# Interface edits in a minibinder against a Leptospira HicA toxin

The target is a type II toxin-antitoxin system HicA family toxin from Leptospira.

Target sequence: MSSFNTKEMMSSLVRKGFVEQPARDHHFYFFYYKGKKTNIFTKISHGSDYKEYRDRLFSSVKKQLRFKTNEDLKKFSECTFTEEQYIKLLQEEGLIENDENSSLDPSH

Starting binder sequence: QNFKFKSLPGVDVSKLSPELLEQLEELRKKIKKKIEKGELSEEKYASKFPDGMIPYFLKIKDKDGNKYSVDLLEDPDGEITITDIKQ

In silico complex, binder last:
């Protein structure tokens, strides 16, 4: 079963353009694209009880970051998946590339 | 009156009955009033992000005595997302 180290993931998120917002023993990570906050974010708990995410926690972060495979999330956490690759993934999924014509709804 | 919560992908909300959701909203409102008065306790119930987002860290109990820790995130437009549930 796949897992990621939480310290590695937190570092990777910041390197890939996520903005960290601490709250208690949790860190929120909000993805910004071209200076605008997207609706993509995740929350990583840290501390002795949360040194590694696996199983349900791993799967939740995978879905929140819009990865389809465990392998890609693992690579993301280990910094073998670049910010440019992440942007391309989101663009291919239609999650940010529509920003070129999106205000909120192009029909209005 | 539209207090329906959204949830982050991967968060299992199946245990949040309508009664628990009502409990959550009542508690969130009480905490928000404290934040507006400058009485925010960042270590117990909520925090305040620079961009106006408010993460909440709430505890509720169902009729059977099961306790749930439920984390919420409110954006400046008033949309609320369930970001985590732990039992």
């Amino acid at each position: 079963m796949s897992s990621f180290n939480t310290k590695e993931m937190m570092s990777s998120l910041v390197r890939k353009g996520f903005v960290e917002q601490p709250a208690r023993d949790h860190h929120f990570y909000f993805f910004y694209y071209k200076g605008k906050k997207t609706n993509i974010f995740t929350k990583i708990s840290h501390g002795s009880d949360y040194k590694e995410y696996r199983d349900r926690l791993f799967s939740s972060v995978k879905k929140q970051l819009r990865f389809k495979t465990n392998e890609d999330l693992k690579k993301f956490s280990e910094c073998t998946f670049t910010e440019e690759q992440y942007i391309k993934l989101l663009q291919e999924e239609g999650l940010i590339e529509n920003d070129e014509n999106s205000s909120l709804d192009p029909s209005h | 009156q539209n207090f329906k919560f959204k949830s982050l992908p991967g968060v299992d909300v199946s245990k949040l009955s309508p009664e628990l959701l009502e409990q959550l909203e009542e508690l969130r409102k009480k905490i928000k009033k404290k934040i507006e008065k400058g009485e925010l306790s960042e270590e117990k119930y909520a925090s305040k992000f620079p961009d106006g987002m408010i993460p909440y860290f709430l505890k509720i109990k169902d009729k059977d005595g099961n306790k749930y820790s439920v984390d919420l995130l409110e954006d400046p437009d008033g949309e609320i997302t369930i970001t985590d549930i732990k039992q």

All complexes described here are computer models, and the binding outcomes drawn from them are predictions, not measurements.

## Strand 2 and the target's aromatic surface

The first mutant carries M53->Y in binder strand 2, where methionine rests against target F30. The edit is predicted to weaken binding, so the starting design remains the baseline. Y53 keeps F30 and reaches target K37, but binder P55 loses target F28 and binder F57 loses target A23. The rigid ring may displace the rest of the strand.

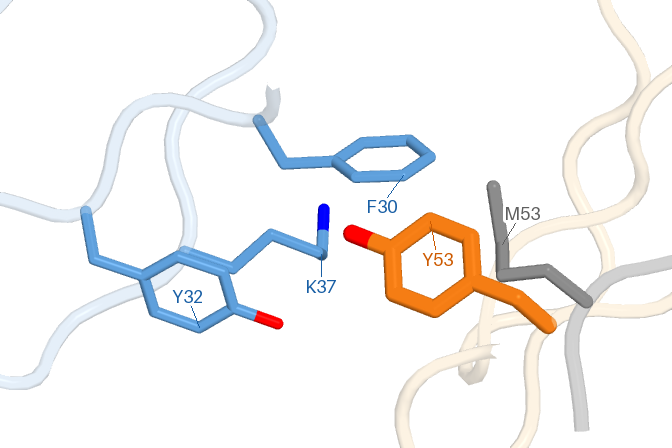
M53->Y, with the old side chain in gray, the new one in orange and target F30, Y32 and K37 in blue. Each close-up shows one of several predicted models, with close polar atoms joined by dashes; some don't hold up in repeat predictions, and the text doesn't count them.

K15->D + P55->V changes a loop lysine with no steady target contact and a strand 2 proline that meets target F28. This mutant outperforms the baseline in silico and replaces it. V55 still meets F28, now joined by binder T83, and binder S47 gains target A23. Valine suits a strand better than proline, a plausible explanation, although neither edit is tested alone.

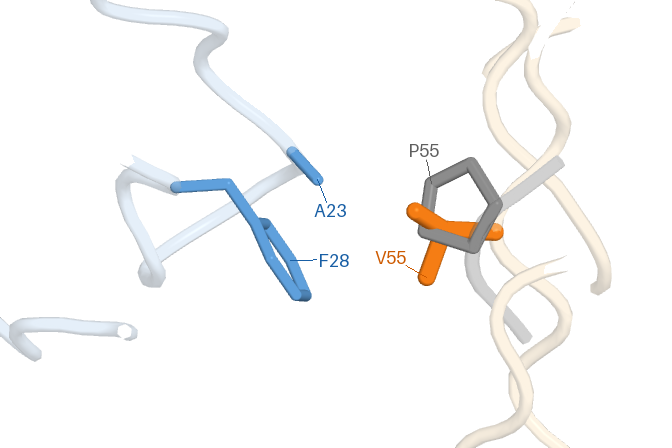
P55->V beside target A23 and F28.

G10->I + V55->E alters that valine on target F28 and a loop glycine whose backbone hydrogen-bonds to target S60. The pair is predicted to be very harmful and is dropped. The complex cannot be modeled reliably, leaving the new contacts unknown. Crowding in the loop or a charge against an aromatic ring could be responsible.

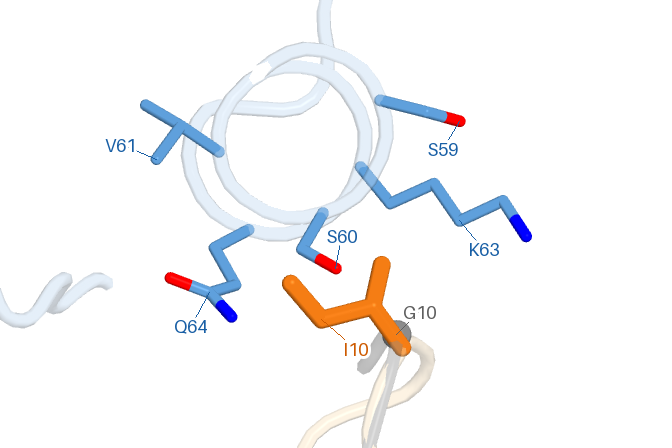
G10->I laid onto the earlier design's pose, near target S60, K63 and Q64.

## The N-terminal loop and the sheet

G10->N changes only the glycine bonded to target S60. Predicted binding weakens sharply, and glycine stays. N10 hydrogen-bonds to target S60 and Q64 and touches K63, yet neighboring binder P9 loses both its packing and its backbone hydrogen bond with Q64. The loop probably needs glycine's small size or backbone freedom to lie against this helical part of the target.

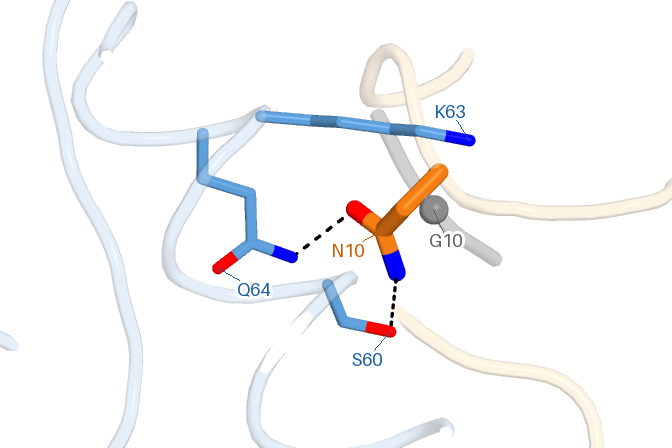
G10->N with target S60, K63 and Q64.

F49->A + F57->D replaces two binder rings: F49 in strand 1 covers target Q21, A23, F28 and F30, while F57 in strand 2 meets A23 and R24. The mutant underperforms severely in silico and is discarded. A49 only grazes A23, and D57 forms a salt bridge with R24. The new charge pair apparently cannot make up for the lost aromatic packing.

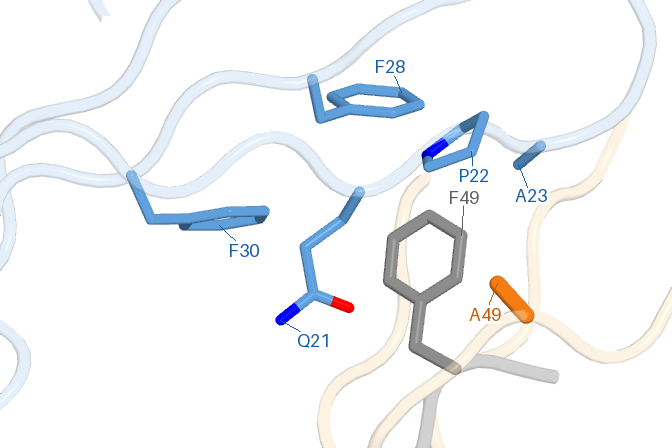
F49->A among target Q21, A23, F28 and F30.

L8->S replaces a loop leucine lying against target F41 and Q64. It is predicted to be harmful, leaving the baseline unchanged. S8 retains Q64 but loses F41, suggesting that a short polar side chain cannot supply the hydrophobic contact this ring favors.

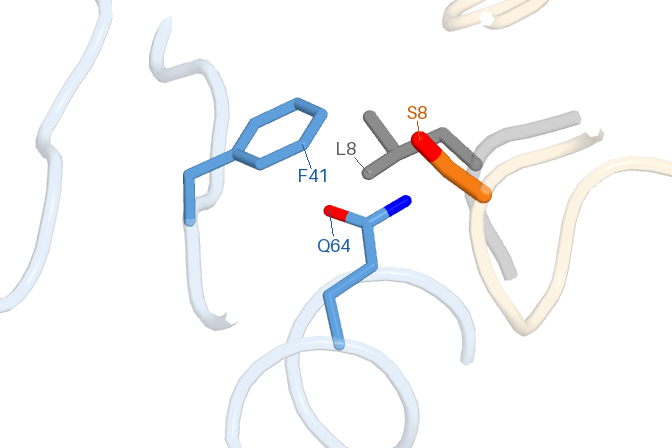
L8->S next to target F41 and Q64.

F57->Y adds a hydroxyl to the strand 2 ring that contacts target A23 and R24. The edit is predicted to strengthen binding and enters the baseline. Y57 stays against R24, loses A23 and forms no new hydrogen bond, so the contacts do not explain the gain. A more polar ring may simply suit the arginine's surroundings.

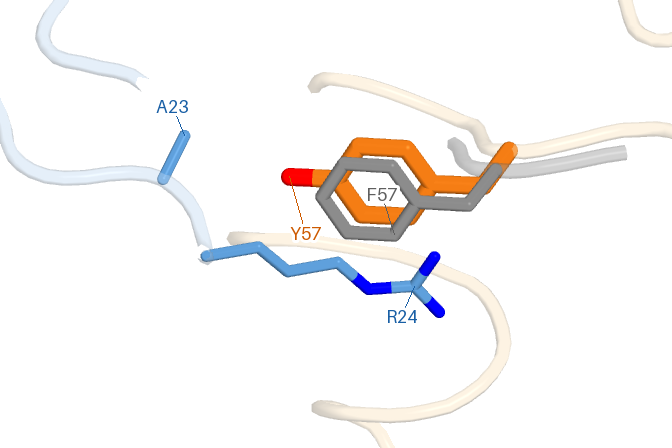
F57->Y alongside target A23 and R24.

## Strand 4 and the binder loops

K33->E + T83->V pairs a helix 1 position lacking steady target contact with a strand 4 threonine that touches target F28 and F41. The combination is predicted to be harmless but no better, and is not adopted. E33 also lacks steady contact, and V83 meets the same rings, consistent with the similar shapes of valine and threonine.

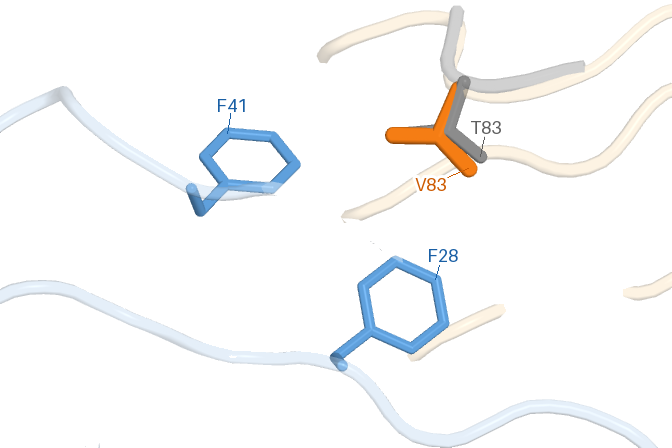
T83->V facing target F28 and F41.

In L8->P + E43->S, the binder's leucine on target F41 and Q64 changes along with a loop glutamate that just brushes target R24. The mutant underperforms by a wide margin in silico and is set aside. S43 remains marginal, P8 scarcely reaches F41, and binder P9 trades its packing and hydrogen bond with Q64 for contact with target R66. Consecutive prolines may distort the loop, though an effect of S43 cannot be excluded.

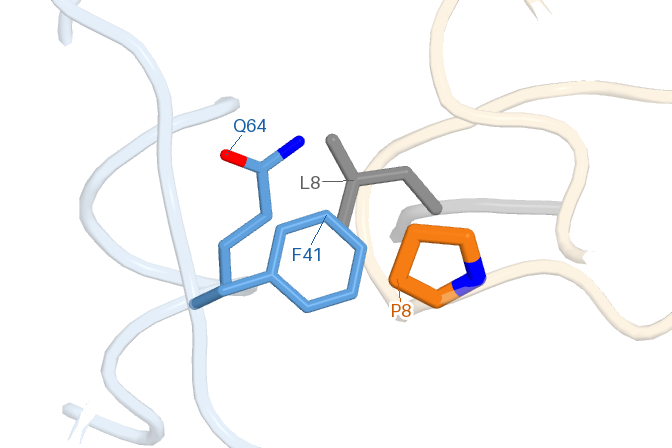
L8->P with target F41 and Q64.

E43->Y + D84->Y replaces the same glutamate near target R24 and a strand 4 aspartate that forms a salt bridge with target K43. Binding is predicted to weaken greatly, so neither edit is kept. No reliable arrangement of the complex emerges. Tyrosine cannot preserve the salt bridge, but added bulk at either site could also matter.

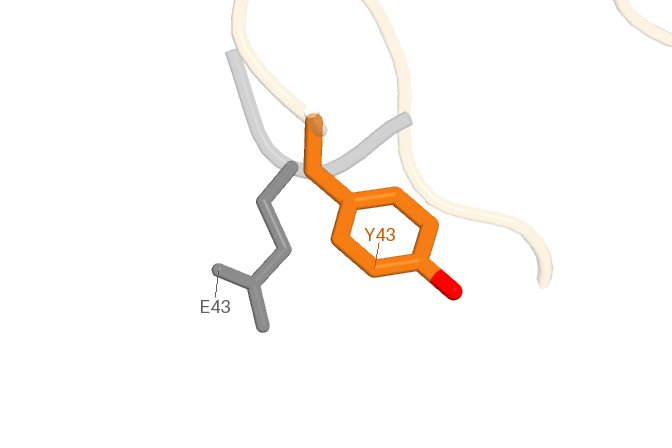
E43->Y laid onto the earlier design's pose, with no target residue close enough to draw.

## The aromatic residues of strands 1 and 2

F49->M substitutes a flexible chain for the binder ring spanning target Q21, A23, F28 and F30. It underperforms in silico, and phenylalanine is retained. M49 keeps all these partners except A23, while binder D51 loses a hydrogen bond to target Y32. Hydrophobicity alone seems insufficient here, and a broad, flat ring probably fits the site better.

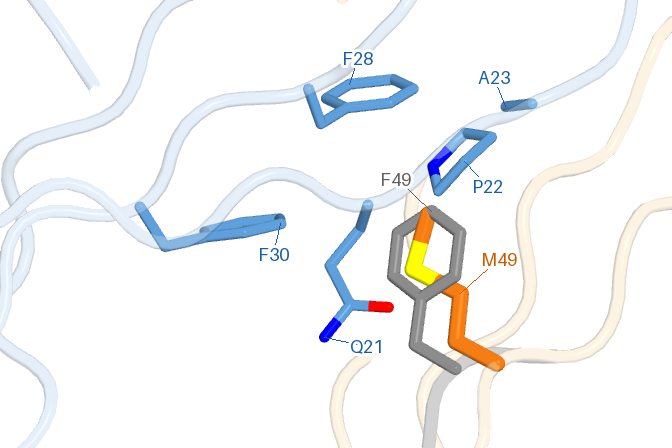
F49->M amid target Q21, A23, F28 and F30.

Y57->D puts an acid in place of the tyrosine resting on target R24. The edit is predicted to be strongly harmful and is rejected. D57 makes only glancing contact with target R24 and H26, and binder F49 loses target F28 and F30. The ring at 57 may therefore help seat the wider sheet, which a charge complementary to R24 does not appear to do.

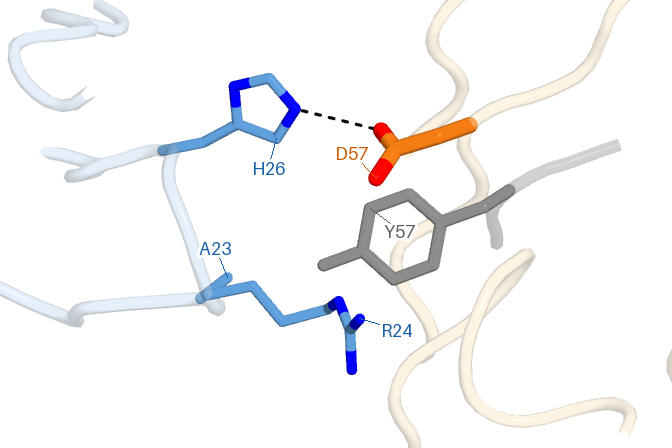
Y57->D near target A23, R24 and H26.

P9->L + Y57->I changes the same tyrosine on R24 and the loop proline that contacts target K63 and Q64. In silico the mutant underperforms heavily, and the baseline stands. L9 preserves those contacts and the backbone hydrogen bond to Q64 while adding target R66, whereas I57 leaves R24 and only skims H26. Loss of the ring is a plausible cause, in line with Y57->D, but loss of proline's rigidity may contribute.

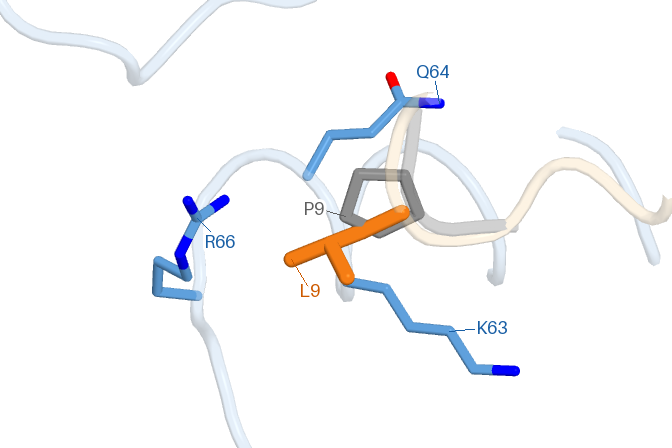
P9->L beside target K63, Q64 and R66.

## Contacts with the target's strands and helical patch

S47->T + T83->V edits a strand 1 serine that lightly touches target A23 and R24, together with the threonine on target F28 and F41. The pair is predicted to be helpful and becomes the baseline. T47 sits more firmly against A23, and V83 keeps both rings. Because T83->V gives no gain alongside K33->E, the extra methyl and strand preference of T47 are the likelier source, although that edit is never tested alone.

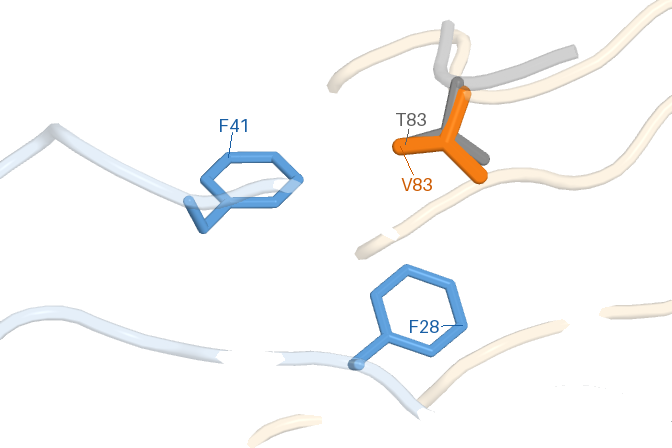
T83->V against target F28 and F41.

P9->L + L73->Y alters the proline on target K63 and Q64 and a strand 3 leucine touching target F30 and F41. Predicted binding weakens markedly, and both edits are dropped. The new residues keep those partners and Y73 adds a hydrogen bond to target K37, but binder F49 loses target F28 and binder D84 loses its salt bridge with target K43. The larger tyrosine may shift the sheet. However, both mutants containing L9 fare poorly, so the cause is unresolved.

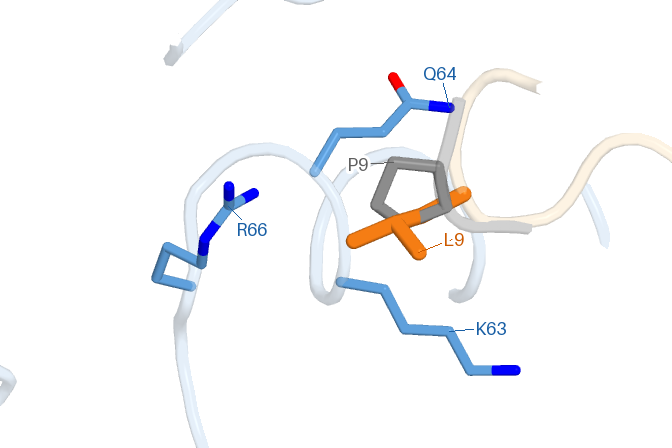
P9->L with target K63, Q64 and R66.

G10->L + K44->E changes two binder loop residues that make backbone hydrogen bonds, G10 to target S60 and K44 to target R24. The mutant is predicted to be very harmful and is not carried forward. Both bonds disappear, as does the one between binder P9 and target Q64. L10 lies against target S59, S60 and K63, while E44 hardly reaches R24. The disturbance of P9 echoes G10->N and suggests again that a side chain at 10 unseats the loop, though E44 may share the blame.

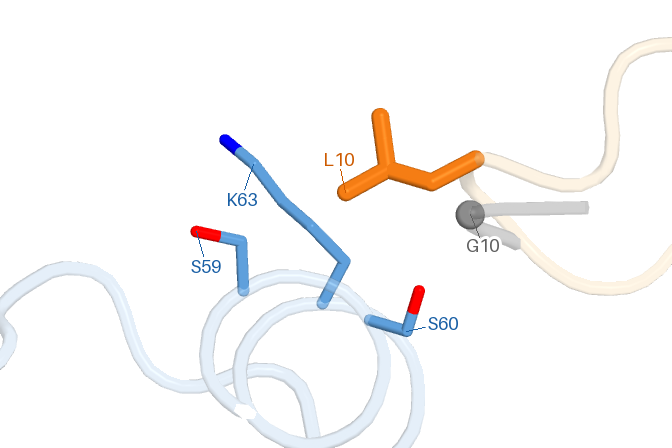
G10->L next to target S59, S60 and K63.

## The complex as a whole

The best design carries K15->D + S47->T + P55->V + F57->Y + T83->V. It far outperforms the starting binder in silico, and its interface is modeled with confidence.

Final binder sequence: QNFKFKSLPGVDVSDLSPELLEQLEELRKKIKKKIEKGELSEEKYATKFPDGMIVYYLKIKDKDGNKYSVDLLEDPDGEITIVDIKQ

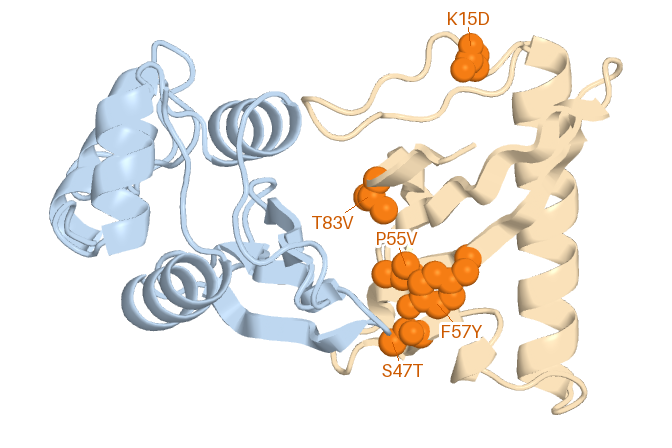
The final complex, with the target in pale blue, the binder in pale orange and side chains that differ from the start as orange spheres.

The predictions favor a hydrophobic binder sheet over target F28, F30 and F41. On the binder, this means phenylalanine at 49 and methionine rather than tyrosine at 53, supported by L73 and the compact, beta-branched T47, V55 and V83, whose individual contributions are not isolated. Binder position 57 does best with an aromatic ring against target R24, preferably tyrosine. In the N-terminal loop, the favored arrangement has hydrophobic L8 on target F41, with P9 and G10 making backbone hydrogen bonds to target Q64 and S60. The best design also holds polar links from binder K44, D51 and D84 to target R24, Y32 and K43, respectively.

The predictions argue against adding a side chain at binder position 10, shortening L8 or removing the rings at 49 and 57. Paired edits also cast doubt on leucine at 9, an acid at 55 and tyrosine at 73 or 84. Against this target, a new local contact tends to bring no predicted benefit when it costs the loop its backbone hydrogen bonds or disturbs the sheet's packing.